A tyrosine, perched on a loop with a glutamine and a tryptophan just after it, was the landmark of this site. It belonged to our target, a chitinase from Aeromonadaceae, and facing it was a helical minibinder of 87 residues.

Here was the target: MLKRTLLVAAMLSCLQPAFADDDSAQTRALFLRGEMNNWEAPAAAKMTVQATDLLSVKTQLQASHGAYKFKIADEKWKSDTTYGQFDPTSKVESGKPVVVKAGYQWGDMKFTPAADGSYTFTLDRRDPAKVIVTVSKD

And here was the starting binder: QKAKMVYLFIKDLVQKYVNENPEDAKEGKEFLVKLEELYKEFSKISDDPDAFFDYLIKNLSPEQDKFLNKVFFADDGAMTKFEKLLQ

Predicted starting complex, target first:
């Protein structure tokens, strides 16, 4: 009767718990969350790092919807990464920056697309004293 | 009664938090008294849910603001439900 010794290569992925647990405001995954996705955090809404503290995501919007309410936040709505507009009188207009702050108390941003299509939402945290959201049509 | 729905949502959220965190029961009771007082005053002039939440936030002490933040963060689904409520 032939017996084979099966050599199983052990993967050492379990040896990296310290790297995987750095859950800070700067490393936490952020999402576009709003009326375009029922306020959920789907993979398609995950913001992509363009440069250190400069994040963006593209999404399809319909002009027939009218204004879209949104925030930028992590999956768990943590207070230090739940961004809302600092000045409640500011309107989000295509290409114009809006100052935002982290905290549950800040308001939703509103954006009204003039046409159907793809829009880029940008979170700029490169100046921590002045965090900015912009929306532009692609 | 859209502002009333915001009031009831926050009231129920605080009550749930206190039930799960009895060490905060006194702070929760005091918050619920303040919340009811603010809603009663606001409801005399408006039913706007966004305006009520803004009014509430502006009239909390720093300690009460910190408490409400803790309440919202403690429940993973609370912010999503709250945003849908404000639609």
């Amino acid at each position: 009767m032939l017996k084979r010794t099966l050599l199983v290569a052990a993967m050492l992925s379990c040896l990296q718990p310290a790297f995987a647990d750095d859950d800070s405001a700067q490393t936490r995954a952020l999402f576009l969350r709003g009326e375009m996705n029922n306020w959920e955090a789907p993979a398609a809404a995950k913001m992509t790092v363009q440069a250190t503290d400069l994040l963006s995501v593209k999404t399809q919007l319909q002009a027939s919807h009218g204004a879209y309410k949104f925030k930028i936040a992590d999956e768990k709505w943590k207070s230090d990464t739940t961004y809302g507009q600092f000045d409640p009188t500011s309107k989000v207009e295509s290409g114009k920056p809006v100052v935002v702050k982290a905290g549950y108390q800040w308001g939703d941003m509103k954006f009204t697309p003039a046409a159907d299509g793809s829009y880029t939402f940008t979170l700029d945290r490169r100046d921590p004293a002045k965090v900015i959201v912009t929306v532009s049509k692609d | 009664q859209k502002a009333k729905m915001v009031y009831l949502f926050i009231k129920d959220l605080v009550q749930k938090y206190v039930n799960e965190n009895p060490e905060d029961a006194k702070e929760g009771k005091e918050f619920l008294v303040k919340l009811e007082e603010l809603y009663k005053e606001f409801s005399k002039i408006s039913d706007d849910p966004d305006a009520f939440f803004d009014y509430l936030i502006k009239n909390l002490s720093p300690e009460q603001d910190k408490f409400l933040n803790k309440v919202f963060f403690a429940d993973d689904g609370a912010m999503t439900k709250f945003e849908k409520l404000l639609q």

Every structure and outcome I'll describe was computed from a model of the interface, and none was measured.

That tyrosine was the target's Y104, and the binder's third and fourth helices gathered around it. The fifth helix lay across the target's W39 and W77. Each step mutated the current lead, the best design up to that point.

The first step paired I57V, in helix 3, with L68K, in helix 4. Both original residues rested against the target's Y104, and I57 also reached Q105. The variant was predicted to show far weaker binding than the start. It had no reliable bound arrangement, perhaps because a shorter side chain and a new charge spoiled a greasy patch.

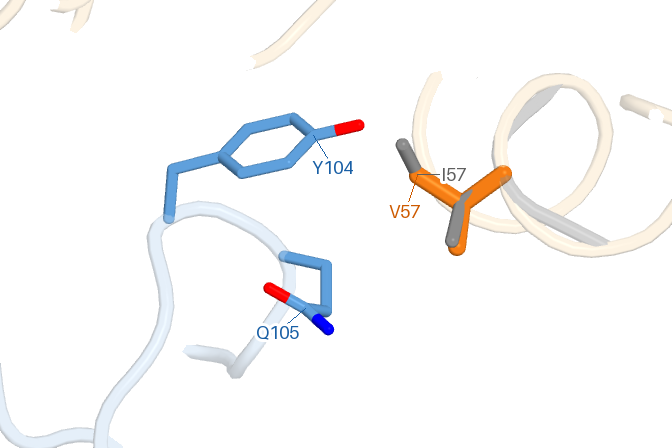
I57V is overlaid on the earlier pose, with the old side chain gray, the new one orange, and the target's Y104 and Q105 blue. Only one of the repeated predictions is pictured each time, with dashes for its possible hydrogen bonds; the text follows the consensus of the predictions, so the two can differ.

Next came E83Y and K84W, in helix 5. E83 had touched the target's W39 and made a salt bridge with K71, close to the like-charged D108, while K84 had touched N38 and paired with E40. So here was the deal: in the model, this variant bound far worse. No dependable pose emerged, and I suspect that trading salt bridges for bulky rings was too much.

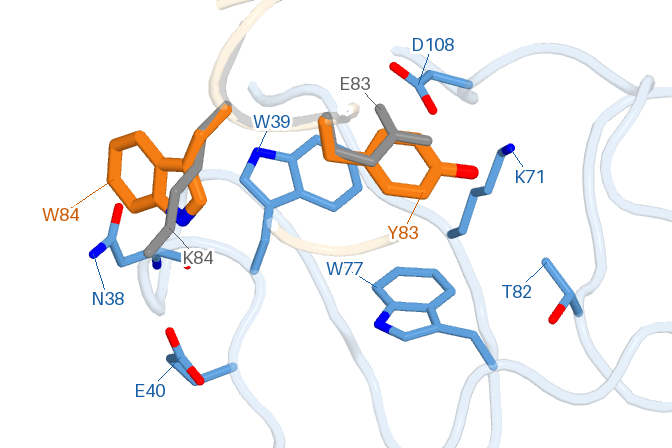
E83Y and K84W are overlaid on the earlier pose, near the target's W39, E40 and K71.

Step three combined F73W, in helix 4, with E83W. F73 had leaned on the target's K78, and E83 on W39 and K71. What the pair did, basically, was sharply reduce predicted binding. The binder could not be placed with confidence, possibly because the tryptophans needed more room than the surface offered.

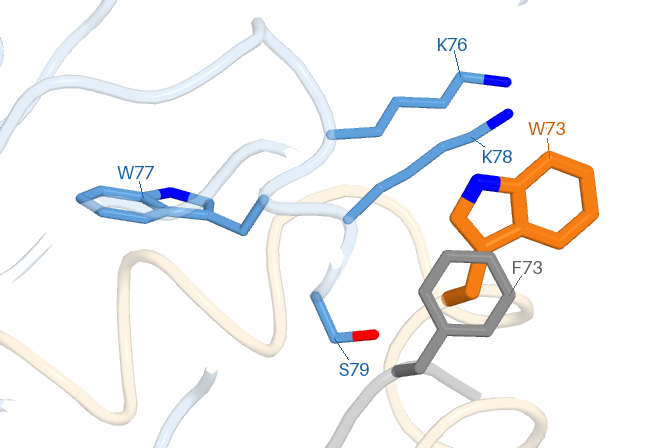
F73W appears beside the target's W77, K78 and S79.

Step four assessed D65G, in helix 4, where the aspartate had nestled against the target's Y104 and hydrogen-bonded to it. The binder underperformed the current lead in the prediction. Only a backbone hydrogen bond to Y104 survived, suggesting that the side chain had been doing useful work.

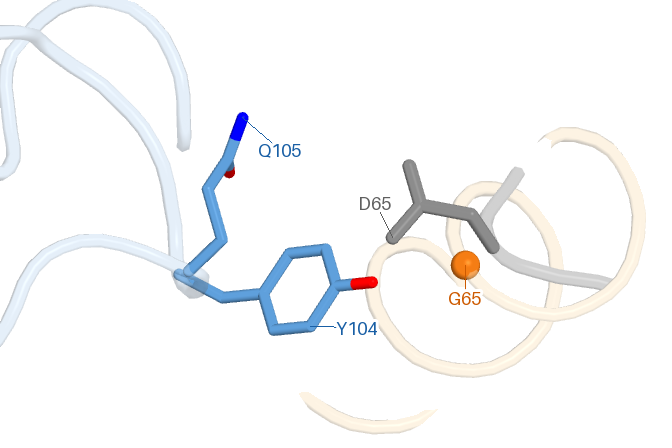
D65G is shown with the target's Y104 and Q105.

Step five joined T80Y to E83K. T80, in helix 5, had hydrogen-bonded to the target's R33 and W77 and touched W39, while E83 had paired with K71. Relative to the current lead, these mutations seemed to strongly disfavor the modelled complex. There was no trustworthy pose to inspect, but a crowded tyrosine or a lysine repelled by the target's K71 could have been responsible.

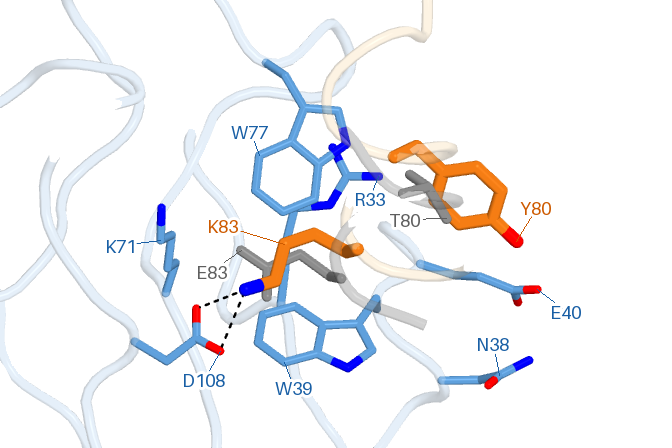
T80Y and E83K appear among the target's R33, W39, K71 and W77.

Step six was F73V, shrinking the residue that lay against the target's K78. Following this mutation, the binder was expected to bind more tightly, and it became the current lead. The valine only grazed the target's W77, S79 and Q105, but the binder's N69, D76 and M79 gained contacts with Q105, K76 and W106, respectively. The smaller side chain may have let the interface resettle. Indeed, the binder's F53, I57 and L68 now faced the target's W106 in place of Y104.

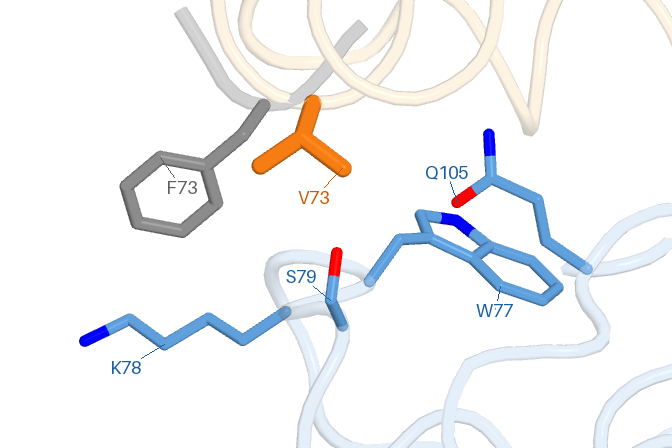
F73V is shown with the target's W77, K78, S79 and Q105.

Step seven brought M79L and E83Y to helix 5. M79 had nestled among the target's W77, Q105 and W106, and E83 still paired with K71. Weaker binding than the current lead was the forecast. The leucine kept W77 and W106 but lost Q105, and the binder's N69 lost its hydrogen bond to that glutamine. The tyrosine touched the target's W39 and W77 and hydrogen-bonded to K71 and the Q105 backbone, apparently too little to repay those losses and the missing salt bridge.

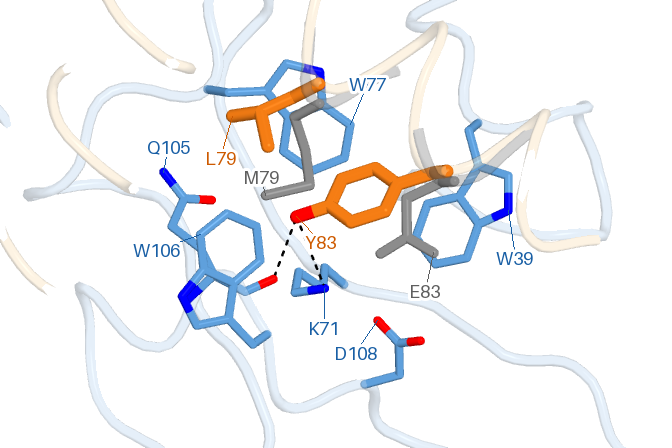
M79L and E83Y appear with the target's W39, K71, W77, Q105 and W106.

Then came I57M and L68F, both replacing residues that touched the target's W106. The story here was a far worse predicted binder, with no convincing pose. Perhaps the space around that tryptophan could not take a longer chain and a ring together.

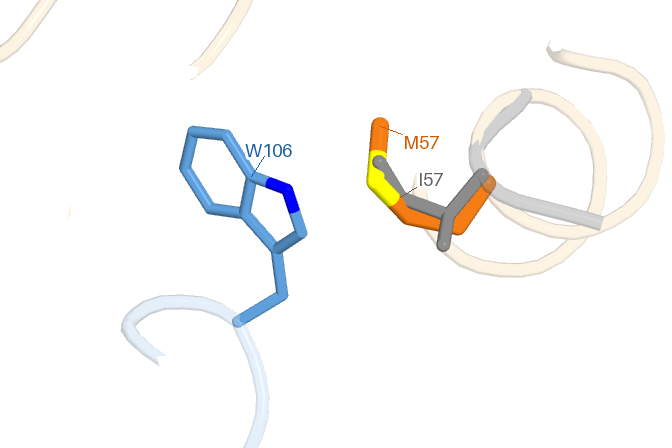
I57M is overlaid on the earlier pose beside the target's W106.

Step nine tried M79F alone, at the methionine lying among the target's W77, Q105 and W106. What it did, basically, was slash computed binding. The binder's placement became uncertain, and my reading is that a rigid ring could not follow the path of a flexible methionine.

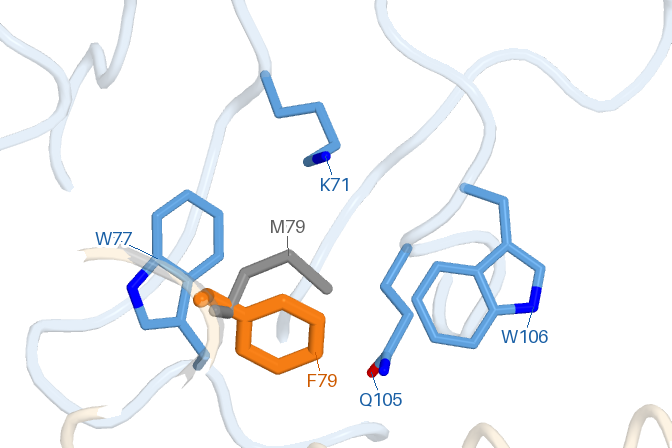
M79F is overlaid on the earlier pose near the target's K71, W77, Q105 and W106.

Step ten assessed A25G and D76P. A25, in helix 2, had no lasting target contact, while D76, in a loop, formed a salt bridge with the target's K76. The modelled binder performed much like the current lead, which stayed in place. Proline rested against K76, and the binder's Q87 lost touch with the target's W39. That salt bridge looked dispensable.

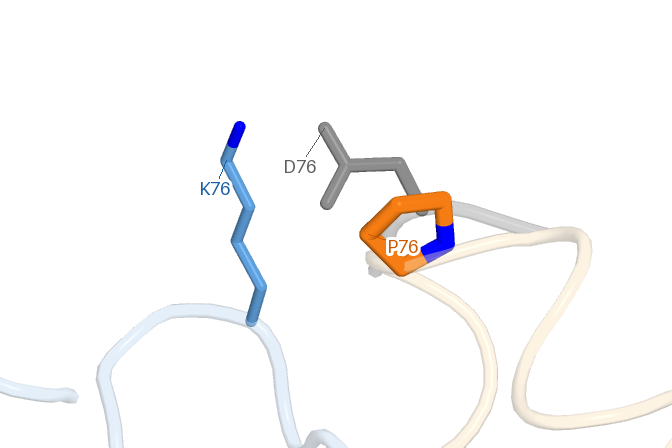
D76P is shown beside the target's K76.

Step eleven combined F53K, in helix 3, with D76G. The phenylalanine had touched the target's W106, and the aspartate had paired with K76. Together they seemed to favor complex formation in the model, and both were carried forward. The lysine hydrogen-bonded to the backbone of W106, the glycine merely brushed the target, and the binder's F82 gained contact with W106. A better fit around that tryptophan was plausible, though neither mutation could claim the credit alone.

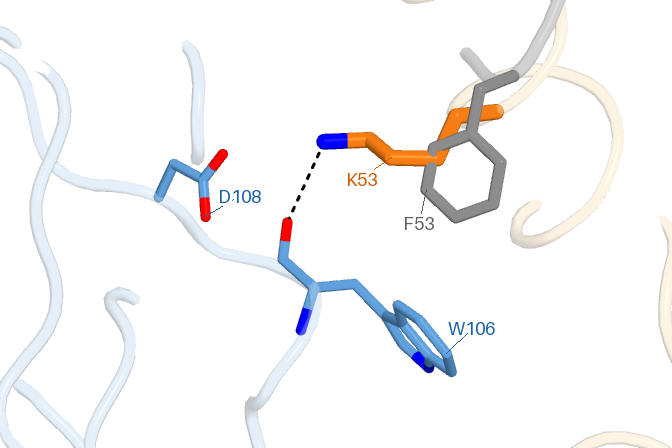
F53K appears with the target's W106 and D108.

Step twelve paired N69K with M79L. N69, in helix 4, had hydrogen-bonded to the target's Q105 and W106, and M79 had touched both, along with W77. Following these mutations, the binder was predicted to hold far less tightly. No reliable pose remained, perhaps because both changes disturbed the grip on the same target loop.

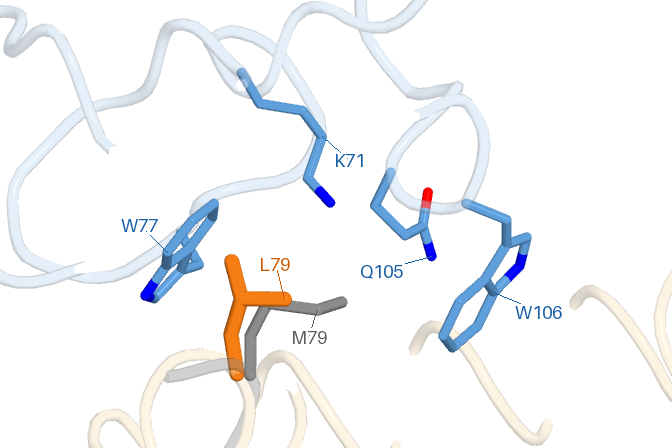
M79L is overlaid on the earlier pose among the target's W77, Q105 and W106.

Next were T80I and Q87V. T80 had hydrogen-bonded to the target's R33 and W77, while Q87, at the binder's tail, had touched E35 and W39. This variant was expected to show far weaker binding than the current lead. Its pose was unresolved. Isoleucine lacks threonine's hydroxyl, which made it a natural suspect, but the valine could have contributed.

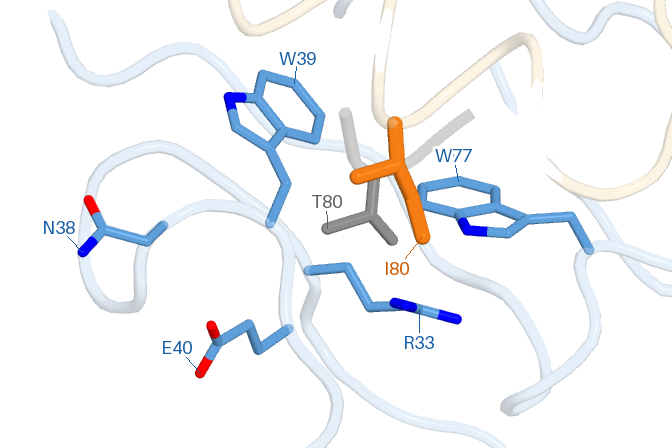
T80I is shown with the target's R33, W39 and W77.

Step fourteen tried N69L with G76D. The asparagine had hydrogen-bonded to the target's Q105 and W106, and the glycine had skimmed E75, K76 and W77. The deal this time was about the same predicted binding, so neither was kept. Leucine lay against Q105 and W106, the salt bridge to K76 returned, and the binder's D50 came near the target's like-charged D108. Gains and losses may have cancelled.

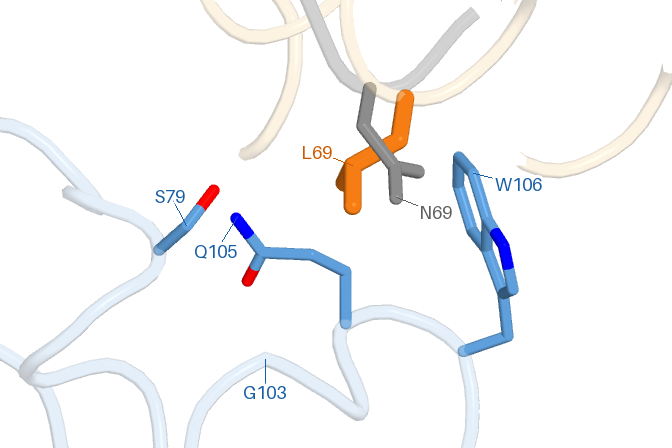
N69L appears beside the target's G103, Q105 and W106.

Step fifteen put N69H and F72L into helix 4. Both original residues had contacted the target's W106, and N69 also held Q105. Basically, they cut modelled binding drastically. Without a credible pose, the contacts could not tell us why.

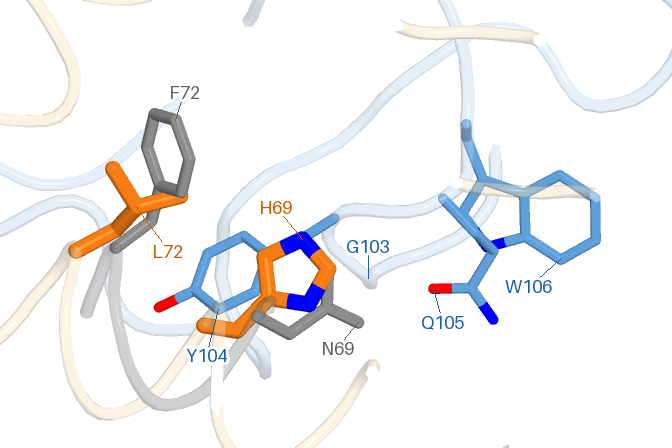
N69H and F72L are shown with the target's Y104, Q105 and W106.

Step sixteen assessed D65N and V73F. D65 had hydrogen-bonded to the target's W106, while V73 had scarcely reached W77 and S79. This binder far outperformed the current lead in the prediction and replaced it. The new asparagine hydrogen-bonded to the target's Q105 and W106, and the restored phenylalanine settled among K78, S79, T82, G103, Y104 and Q105. The binder's N69 gained a hydrogen bond to the target's G103 backbone, though its F72 and M79 let go of W106. Remember that removing this same ring had helped earlier. Its value probably depended on the surroundings, which now differed at binder positions 53, 65 and 76.

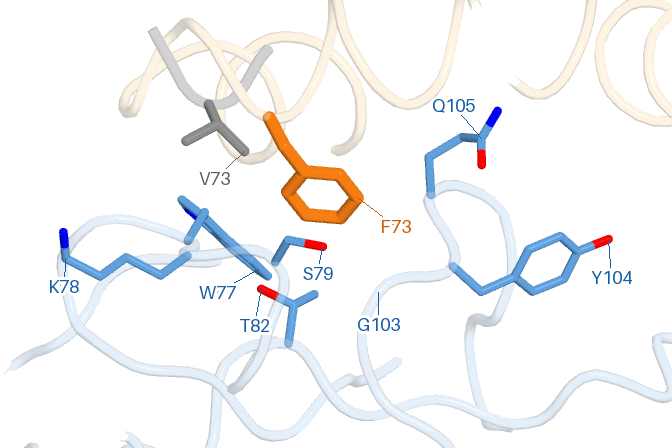
V73F appears among the target's K78, S79, T82, G103, Y104 and Q105.

Then came I57W and Q87Y. I57 had rested on the target's W106, while Q87 by now only brushed E35, N38 and W39. Relative to the current lead, the pair seemed to strongly disfavor the computed complex. The tryptophan spread over the target's F86, D87, P88, Y104, W106 and G107, and the tyrosine touched E35. But the binder's N65 and N69 lost contacts with Q105, and its T80 came off W39, so the added bulk may have displaced more valuable interactions.

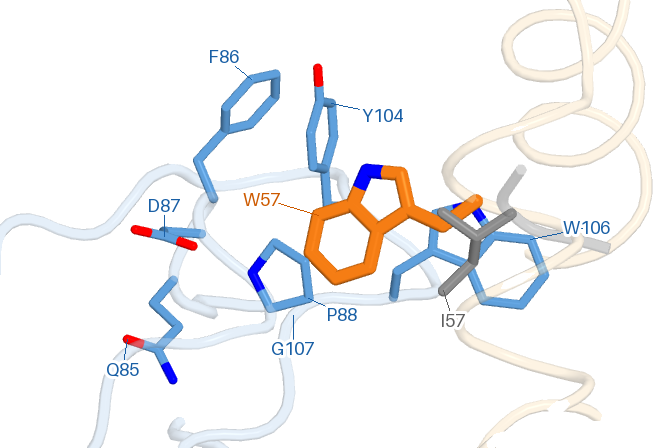
I57W is shown with the target's F86, P88, Y104 and W106.

Step eighteen was M79K, at the methionine touching the target's W77 and Q105. Following this mutation, the binder was expected to bind far less tightly. The lysine kept W77 and formed a salt bridge with the target's D108, but it also pressed against the positive K71, and the binder's N65 and N69 lost hydrogen bonds to Q105. Repulsion and a disturbed network probably outweighed the new pairing.

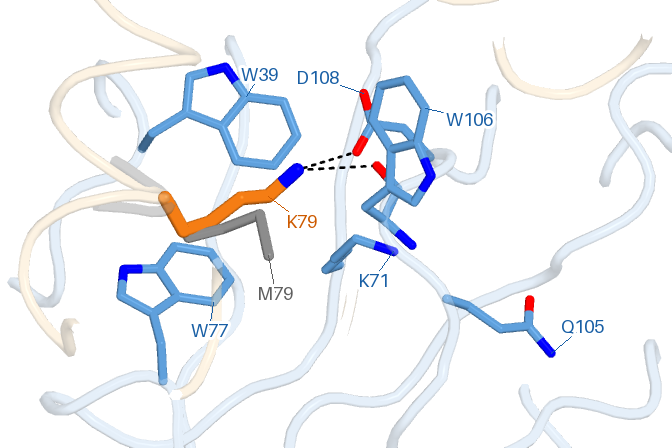
M79K appears with the target's K71, W77, Q105 and D108.

So the best design overall came from step sixteen. It differed from the start by F53K, D65N and D76G, and was predicted to bind far better, with a confidently modelled interface.

Its sequence was: QKAKMVYLFIKDLVQKYVNENPEDAKEGKEFLVKLEELYKEFSKISDDPDAFKDYLIKNLSPEQNKFLNKVFFADGGAMTKFEKLLQ

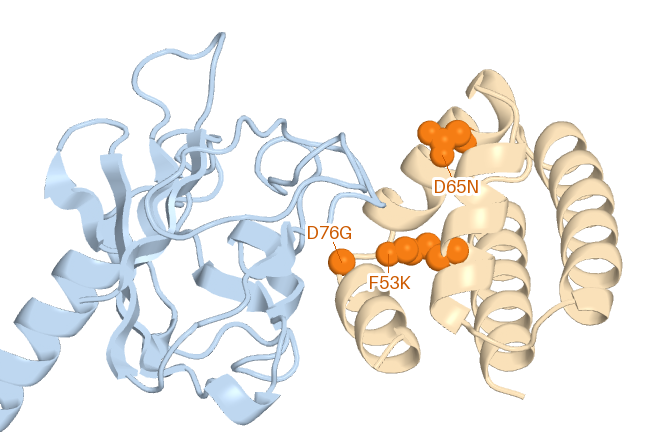
The whole final complex shows the target in pale blue and the binder in pale orange, with side chains that differ from the start as orange spheres.

What, then, did this target want? Around its W106, the predictions favored hydrophobic binder residues, I57, L68 and F82, together with K53, which also paired with the target's D108. Along the target's Q105, they favored asparagines at binder positions 65 and 69 for hydrogen bonding, beside F72 and, in that company, F73. Binder position 76 seemed tolerant.

On helix 5, they favored a flexible, neutral M79 against the target's W77, and a small, hydroxyl-bearing T80 bonded to R33 and W77. Complementary charges completed the interface, with the binder's D50, E83 and K84 meeting the target's K69, K71 and E40, respectively.

The predictions argued against glycine at binder position 65, and against phenylalanine or lysine at 79. Less certainly, since these mutations came in pairs, they argued against replacing T80 or E83, or adding bulk at 57 or 68. Above all, they favored side chains that fitted while leaving their neighbors' hydrogen bonds intact.